Designing a minibinder against a Hydrogenophaga 2'-5' RNA ligase

Target, the 2'-5' RNA ligase: MGTRHDLYFMLHLPDAIAKAIVCHQRQLNASYRGPSKPMDPDRLHTTLVPLGSYEQRIPLEVLRVARKSGALLDEAPFRVCFDTLQSRGQQRELGTVELAGHGQGVQPLYRLRRQLVDALRQAGWPPECIRQSFYPHITLDYRHEPVGVRRIKPLTWEVTEVQLVDSHYGEGRHEVLARWPLQDRQPSLFD

Starting binder, 89 residues: MIKILKIKYLGKGYDEDGDYYEFEFEFINEKGEKKEVLVLIDEDDKGKYLDYTIKPSDDITDDDMEALIKFLNKNPKILKKIKKLIKEQ

The two are predicted to dock like this:
């Protein structure tokens, strides 16, 4: 039983994309006889901003600032494209297999993350608690022998909302605490 | 022959897969072309650095990524330099 809570802004995937990824998980293992721990479809996600780890419960002030930050979002829906399957690292015996995207396919996620970071700062989140680096990816399997790098048929979809998620460490469970839709009226401000 | 021209530390990240450090590498690929790429180095829960992951880029082929990873893994002096750059922060 886990008492640790890892808080994130993240994107869970639409059902159709999650189903496509399940097909890739099965294909990855079709002739494979080693260890495998596929990510459950309802946990497939891309992390945007980690918001810390907390024992037993997330403090109410942390949640208040995080929710205030999400409410400040001013971003239109956008499309993303993930087209590269690769292992996280190549020398370890067992590691993660993930989907990543080439620059233009995932560039809008960098823009969204920058807006979230700005919103966090505006809402009072300490700047020293915000990590500088961002790697948009979707973990397919936690415990797999390396598979190298290869292109796949592109997975493309429209991102329409951001979620605040409590990841219950050790239980393998995501609890969505809040959601904010991205709004179409916002794109006219960028034309 | 791959040749590393420059390594620049960009910062630390974190997600459900763990902590990582991000670097920008400038290198000459096997065709003699100058390329730039972002490289992640994962950190395990004991603070040891594990392995390289190269972020896909529009100007980097899958062959370039595989060749660079193989080169980096054969050159442990580069990992030593990376650890030094991290400590200098």
């Amino acid at each position: 039983m886990g008492t640790r809570h890892d808080l994130y802004f993240m994107l869970h995937l639409p059902d159709a994309i999650a189903k496509a990824i399940v097909c890739h998980q099965r294909q990855l293992n079709a002739s494979y006889r080693g260890p495998s721990k596929p990510m459950d479809p309802d946990r497939l996600h891309t992390t945007l901003v980690p918001l810390g780890s907390y024992e037993q419960r997330i403090p109410l002030e942390v949640l208040r600032v995080a929710r205030k930050s999400g409410a400040l979002l001013d971003e239109a829906p956008f499309r993303v494209c993930f087209d590269t399957l690769q292992s996280r690292g190549q020398q370890r015996e067992l590691g993660t297999v993930e989907l990543a995207g080439h620059g233009q396919g995932v560039q809008p996620l960098y823009r969204l993350r920058r807006q979230l970071v700005d919103a966090l700062r505006q809402a009072g989140w300490p700047p020293e608690c915000i990590r500088q680096s961002f790697y948009p990816h979707i973990t397919l399997d936690y415990r797999h022998e390396p598979v190298g790098v290869r292109r796949i048929k592109p997975l493309t979809w429209e991102v329409t909302e951001v979620q605040l998620v409590d990841s219950h460490y050790g239980e393998g469970r995501h609890e969505v605490l809040a959601r904010w839709p991205l709004q179409d009226r916002q794109p006219s401000l960028f034309d | 022959m791959i040749k590393i021209l420059k390594i620049k530390y960009l910062g630390k990240g974190y997600d459900e897969d763990g902590d990582y450090y991000e670097f920008e590498f400038e290198f000459i690929n096997e065709k003699g072309e100058k390329k730039e790429v972002l490289v992640l180095i994962d950190e395990d829960d004991k603070g040891k650095y594990l392995d390289y992951t190269i972020k896909p880029s529009d100007d980097i082929t899958d062959d370039d990524m595989e060749a660079l990873i193989k080169f980096l893994n054969k050159n442990p002096k580069i990992l030593k330099k990376i650890k030094k750059l991290i400590k200098e922060q």

The site spans several target strands and their neighboring loops. Target loop residues R131 to Y135 meet the binder's strands, target R88, T96 and E98 lie near the binder's first hairpin turn, and target V149 to R151 face its first helix. All structures here are computed, and each change in binding is a prediction model's assessment of the interface rather than a measurement.

1. Q: Binder D17 forms a salt bridge with target R88 and hydrogen bonds with target H137 and T139, but sits near acidic target E98. Helix residue D62 pairs with target R151. What does D17H + D62A do?

A: Predicted binding is improved over the start, and this candidate becomes the running best. H17 rests against target R88 and T96, and A62 against target V149 and R150. Relief of charge repulsion may help, though either mutation could be responsible.

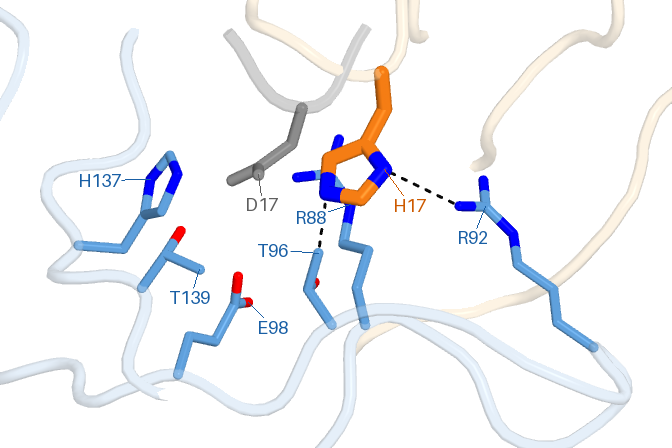
D17H near target R88, T96 and E98, with the old side chain gray, the new one orange and target residues blue. These views use one predicted model apiece and draw its polar contacts as dashes; the text counts only contacts that most of the models share.

2. Q: In the binder's first strand, K12 lies near the like-charged target R131. In its helix, E66 touches target G148 and V149, and I69 touches target Q90. How does K12E + E66N + I69K fare?

A: It is a better predicted binder and the new running best. E12 forms a salt bridge with target R131 and keeps its backbone pairing with target Q132 and S133. N66 retains a hydrogen bond to target V149, and K69 bonds to the backbone of target S87. Turning repulsion into attraction plausibly contributes, but is not tested alone.

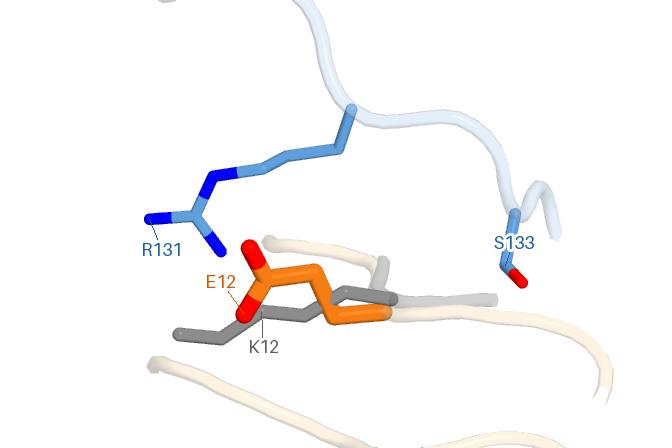
K12E beside target R131 and S133.

3. Q: Two binder strand residues meet one target loop: Y20 hydrogen-bonds to the backbone of target S133, F134 and Y135, and L40 leans on target Y135. What follows from Y20K + L40M?

A: Predicted binding is greatly reduced. M40 still contacts target Y135, but K20 loses the tyrosine's bonds and brings positive charge near target R88, which seems the likelier cause.

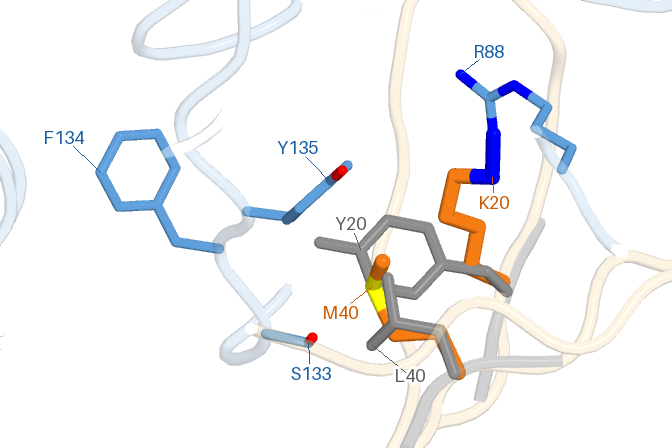
Y20K + L40M with target R88, S133, F134 and Y135.

4. Q: Binder loop residue K55 hydrogen-bonds to target Y110 and F134 and touches target Y135, while the I60 backbone bonds to target R151. What about K55I + I60V?

A: Predicted binding is essentially unchanged, so the running best stays. I55 keeps only the contact with target Y135, and V60 keeps the backbone bond. The lysine's hydrogen bonds appear dispensable.

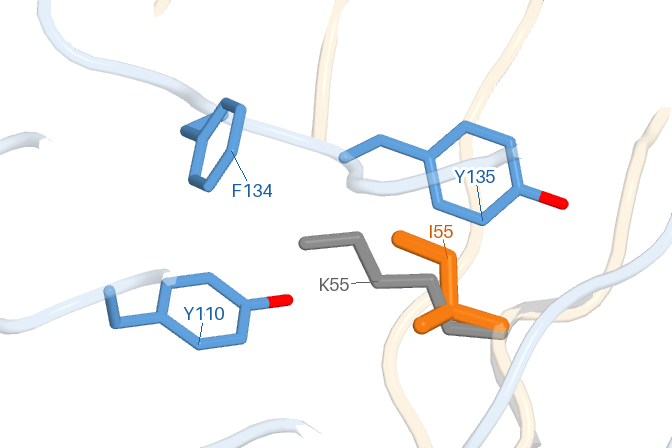
K55I beside target Y110, F134 and Y135.

5. Q: Binder H17 touches target R88 and T96, strand residue D42 pairs with that arginine, and N66 bonds to target V149. How does H17P + D42Q + N66E compare?

A: This is a poorer predicted binder. E66 preserves the contacts with target V149, but P17 has no stable partner and Q42 only grazes target R88. A looser hold on that arginine probably accounts for the drop.

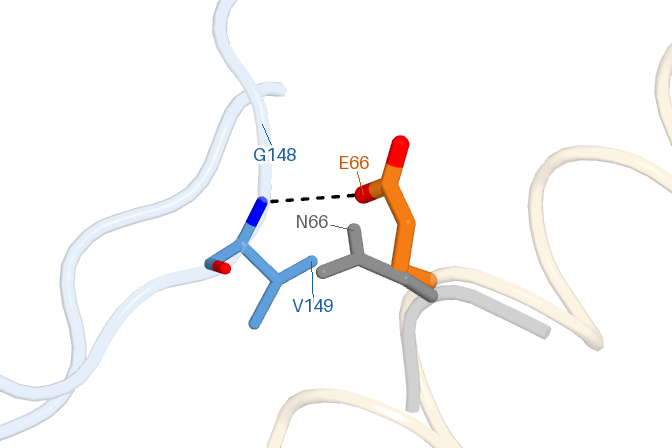
N66E beside target G148 and V149.

6. Q: Binder strand residue L10 brushes target Q132, loop residue D44 brushes target R92, and K55 bonds to target Y110 and F134. What does L10A + D44E + K55E bring?

A: Predicted binding stays about level, and the mutations are not kept. A10 remains peripheral, E55 touches target Y135, and E44 gains a salt bridge with target R92, while E12 loses its bridge to target R131. Gains and losses may cancel.

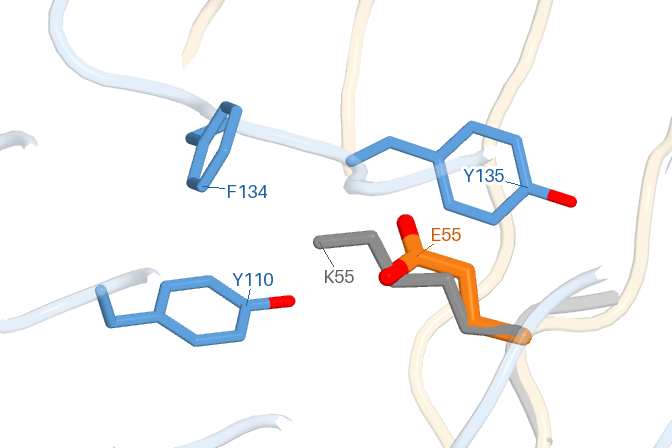
K55E with target Y110, F134 and Y135.

7. Q: Binder loop residue T53 lies against target R88, while A62 and N66 meet target V149. What happens with T53V + A62D + N66D?

A: Predicted binding is reduced. Yet V53 adds contact with target Y135, D62 restores the salt bridge to target R151, and D66 still bonds to target V149. The contacts do not explain the decline.

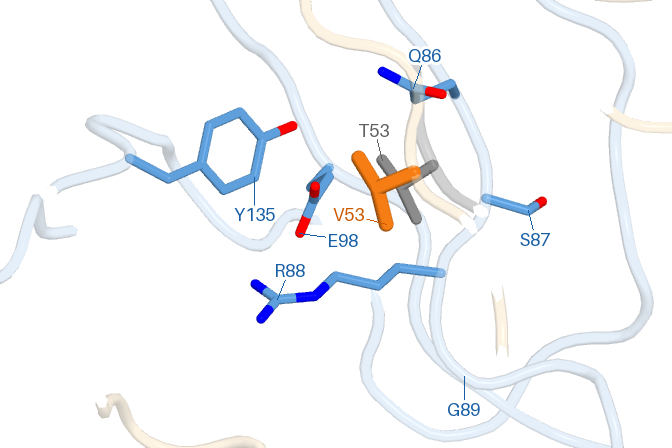
T53V among target Q86, R88 and Y135.

8. Q: Binder E12 pairs with target R131 through charge and with target Q132 and S133 through backbone. G13 bonds to target R131, and D44 skims target R92. What is the effect of E12L + G13Q + D44T?

A: The candidate is a poorer predicted binder. L12 loses both salt bridge and backbone pairing, Q13 bonds to target S133, and T44 touches target Q90. Disturbing the strand's fit along the target loop likely outweighs these new contacts.

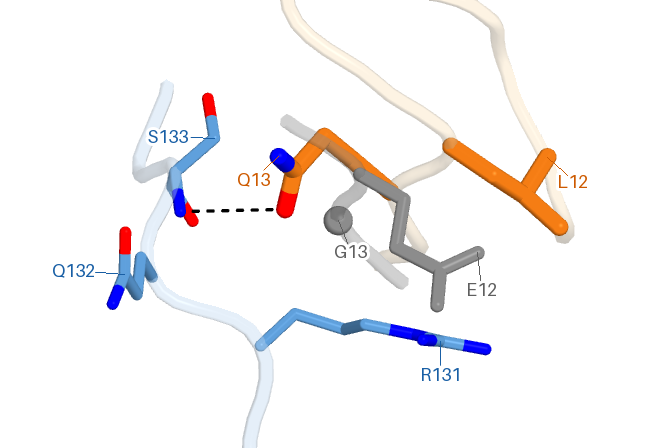
E12L + G13Q along target R131, Q132 and S133.

9. Q: Binder H17 and T53 both touch target R88, and strand residue E22 hydrogen-bonds to target S133. Where does H17E + E22D + T53V lead?

A: It reduces predicted binding. D22 keeps its bond, and V53 reaches target Y135. E17 bridges to target R88 but returns negative charge near target E98. That repulsion may matter, although T53V, shared with candidate 7, is also suspect.

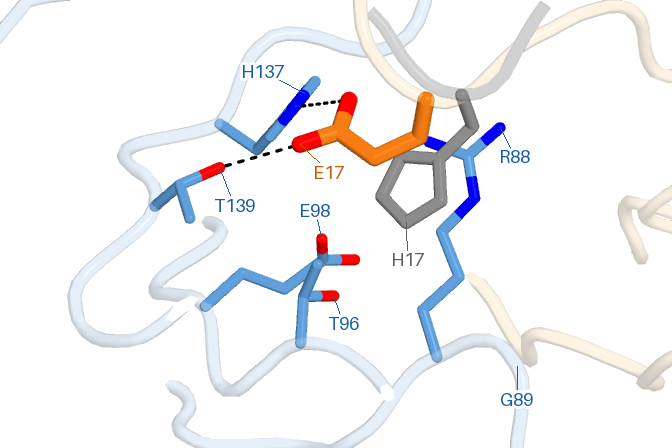
H17E among target R88, E98, H137 and T139.

10. Q: With binder H17 against target R88 and T96, and L40 against target Y135, how does H17Y + L40Y perform?

A: Predicted binding falls sharply. Both tyrosines keep the earlier partners, and Y17 adds a hydrogen bond to target T139. The larger rings may fit poorly, but the contacts offer no clear explanation.

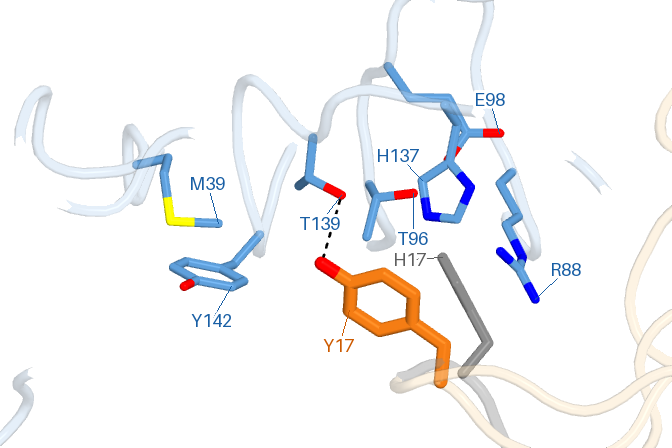
H17Y among target R88, T96 and T139.

11. Q: Binder Y20 bonds to the target backbone from S133 to Y135, and L40 supports target Y135. What comes of Y20L + L40E?

A: The result is a far poorer predicted binder. Both new side chains scarcely reach the loop, and binder D19 loses its salt bridge to target R131. Leucine lacks tyrosine's hydroxyl, and glutamate puts charge at a hydrophobic contact, so both mutations could contribute.

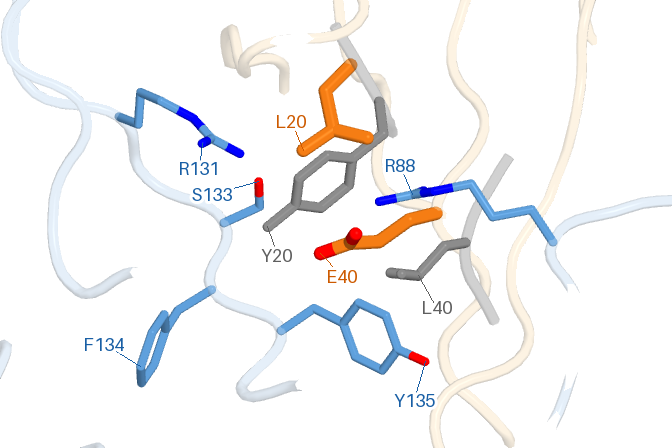
Y20L + L40E near target R131, S133, F134 and Y135.

12. Q: Binder strand residues D15 and D42 each form a salt bridge with target R88, and the backbone of loop residue I54 bonds to target Q86. What does D15L + D42N + I54A do?

A: Predicted binding is greatly reduced. The binder's placement is too uncertain for new contacts to be read. Removing two acidic partners of target R88 is a plausible cause, though I54A may also matter.

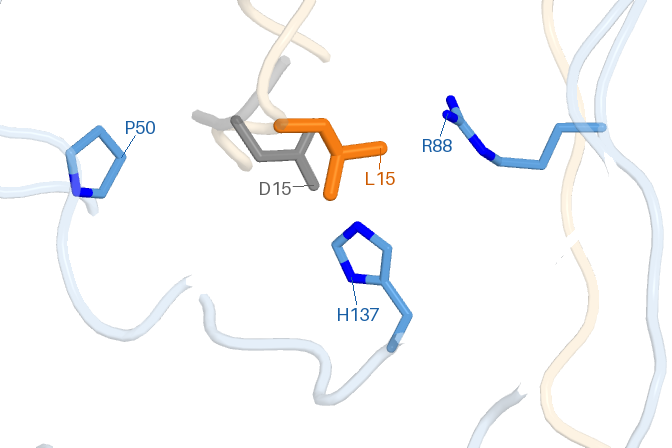
D15L with target P50, R88 and H137.

13. Q: The backbone of binder G13 bonds to target R131, and L40 touches target Y135. How does G13D + L40E turn out?

A: It is a much poorer predicted binder, despite new salt bridges from D13 to target R131 and from E40 to target R88. Binder E12 loses its backbone pairing and D19 its salt bridge, suggesting that added attraction cannot make up for a disturbed strand.

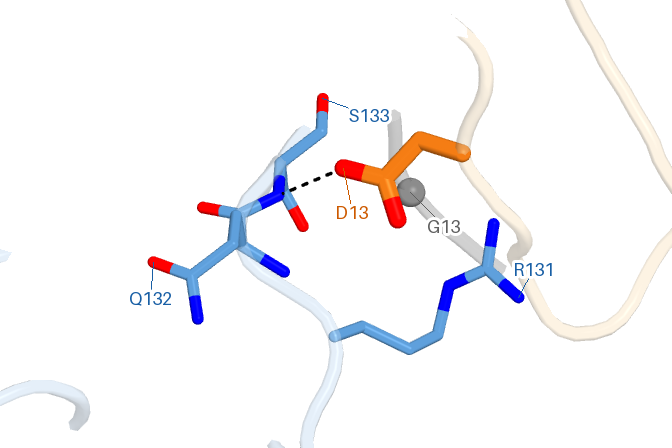
G13D beside target R131, Q132 and S133.

14. Q: Binder G13 bonds to target R131, whereas loop residue Y49 has no lasting target contact. What about G13I + Y49D?

A: Predicted binding is reduced. D49 also lacks a partner, while I13 presses against target S133 and F134. Binder E12 and Y20 lose bonds to the backbone of target Q132 and S133, respectively. As in candidates 8 and 13, a side chain here seems to unsettle its neighbors.

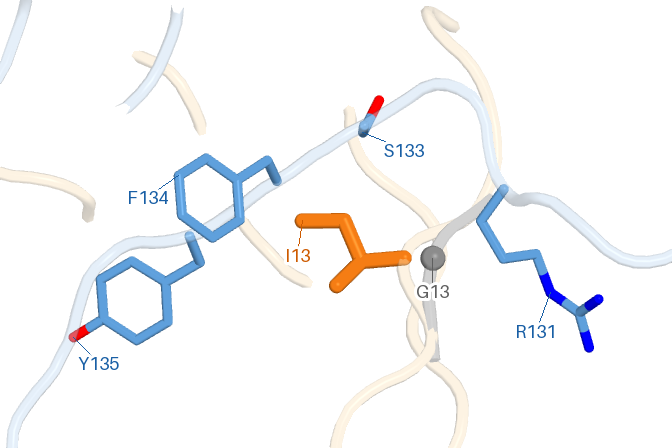
G13I near target R131, S133 and F134.

15. Q: Binder strand residue Y14 rests on target P50 and R131, loop residue K48 grazes target Q91, and K55 bonds to target Y110 and F134. What follows from Y14D + K48D + K55Q?

A: Predicted binding is roughly unchanged, and the running best stands. D14 keeps the same partners, D48 has none, and Q55 touches only target Y135. Neither the ring at 14 nor the charge at 55 appears essential.

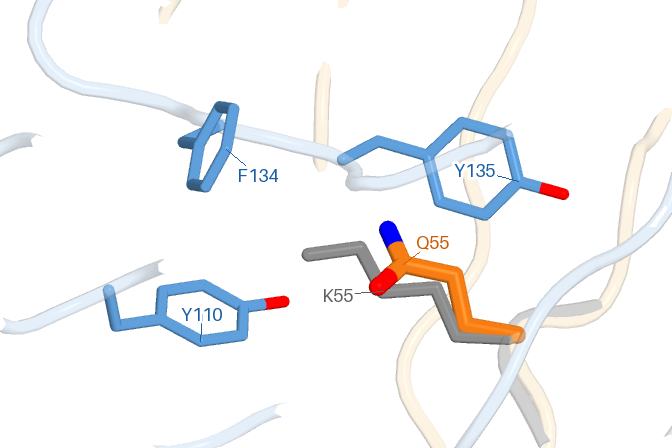
K55Q beside target Y110, F134 and Y135.

The overall best is candidate 2, carrying D17H + D62A and K12E + E66N + I69K. It is a far better predicted binder than the start, with a confidently modelled interface.

Final sequence: MIKILKIKYLGEGYDEHGDYYEFEFEFINEKGEKKEVLVLIDEDDKGKYLDYTIKPSDDITADDMNALKKFLNKNPKILKKIKKLIKEQ

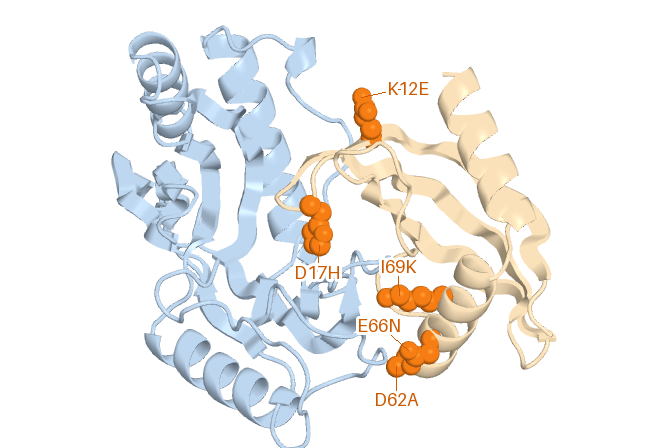
The final complex, with the target pale blue, the binder pale orange and side chains that differ from the start as orange spheres.

The predictions favor a binder that fits closely along target R131 to Y135. That means glutamate at binder position 12 beside target R131, glycine at 13 to leave room for backbone pairing, tyrosine at 20 to hydrogen-bond to the loop, and a moderately sized hydrophobic residue such as leucine at 40. Around target R88, they favor acids at binder positions 15 and 42 and histidine at 17. On the binder helix, the preferred set is small A62 and neutral N66 against target V149, with K69 reaching target S87. Binder position 55 tolerates varied side chains, and 14 appears flexible too.

The predictions argue against side chains at 13, replacing Y20, charge or a large ring at 40, and stripping target R88 of its acidic partners. An extra salt bridge does not guarantee better predicted binding. Because every candidate combines mutations, these preferences at single positions remain inferences.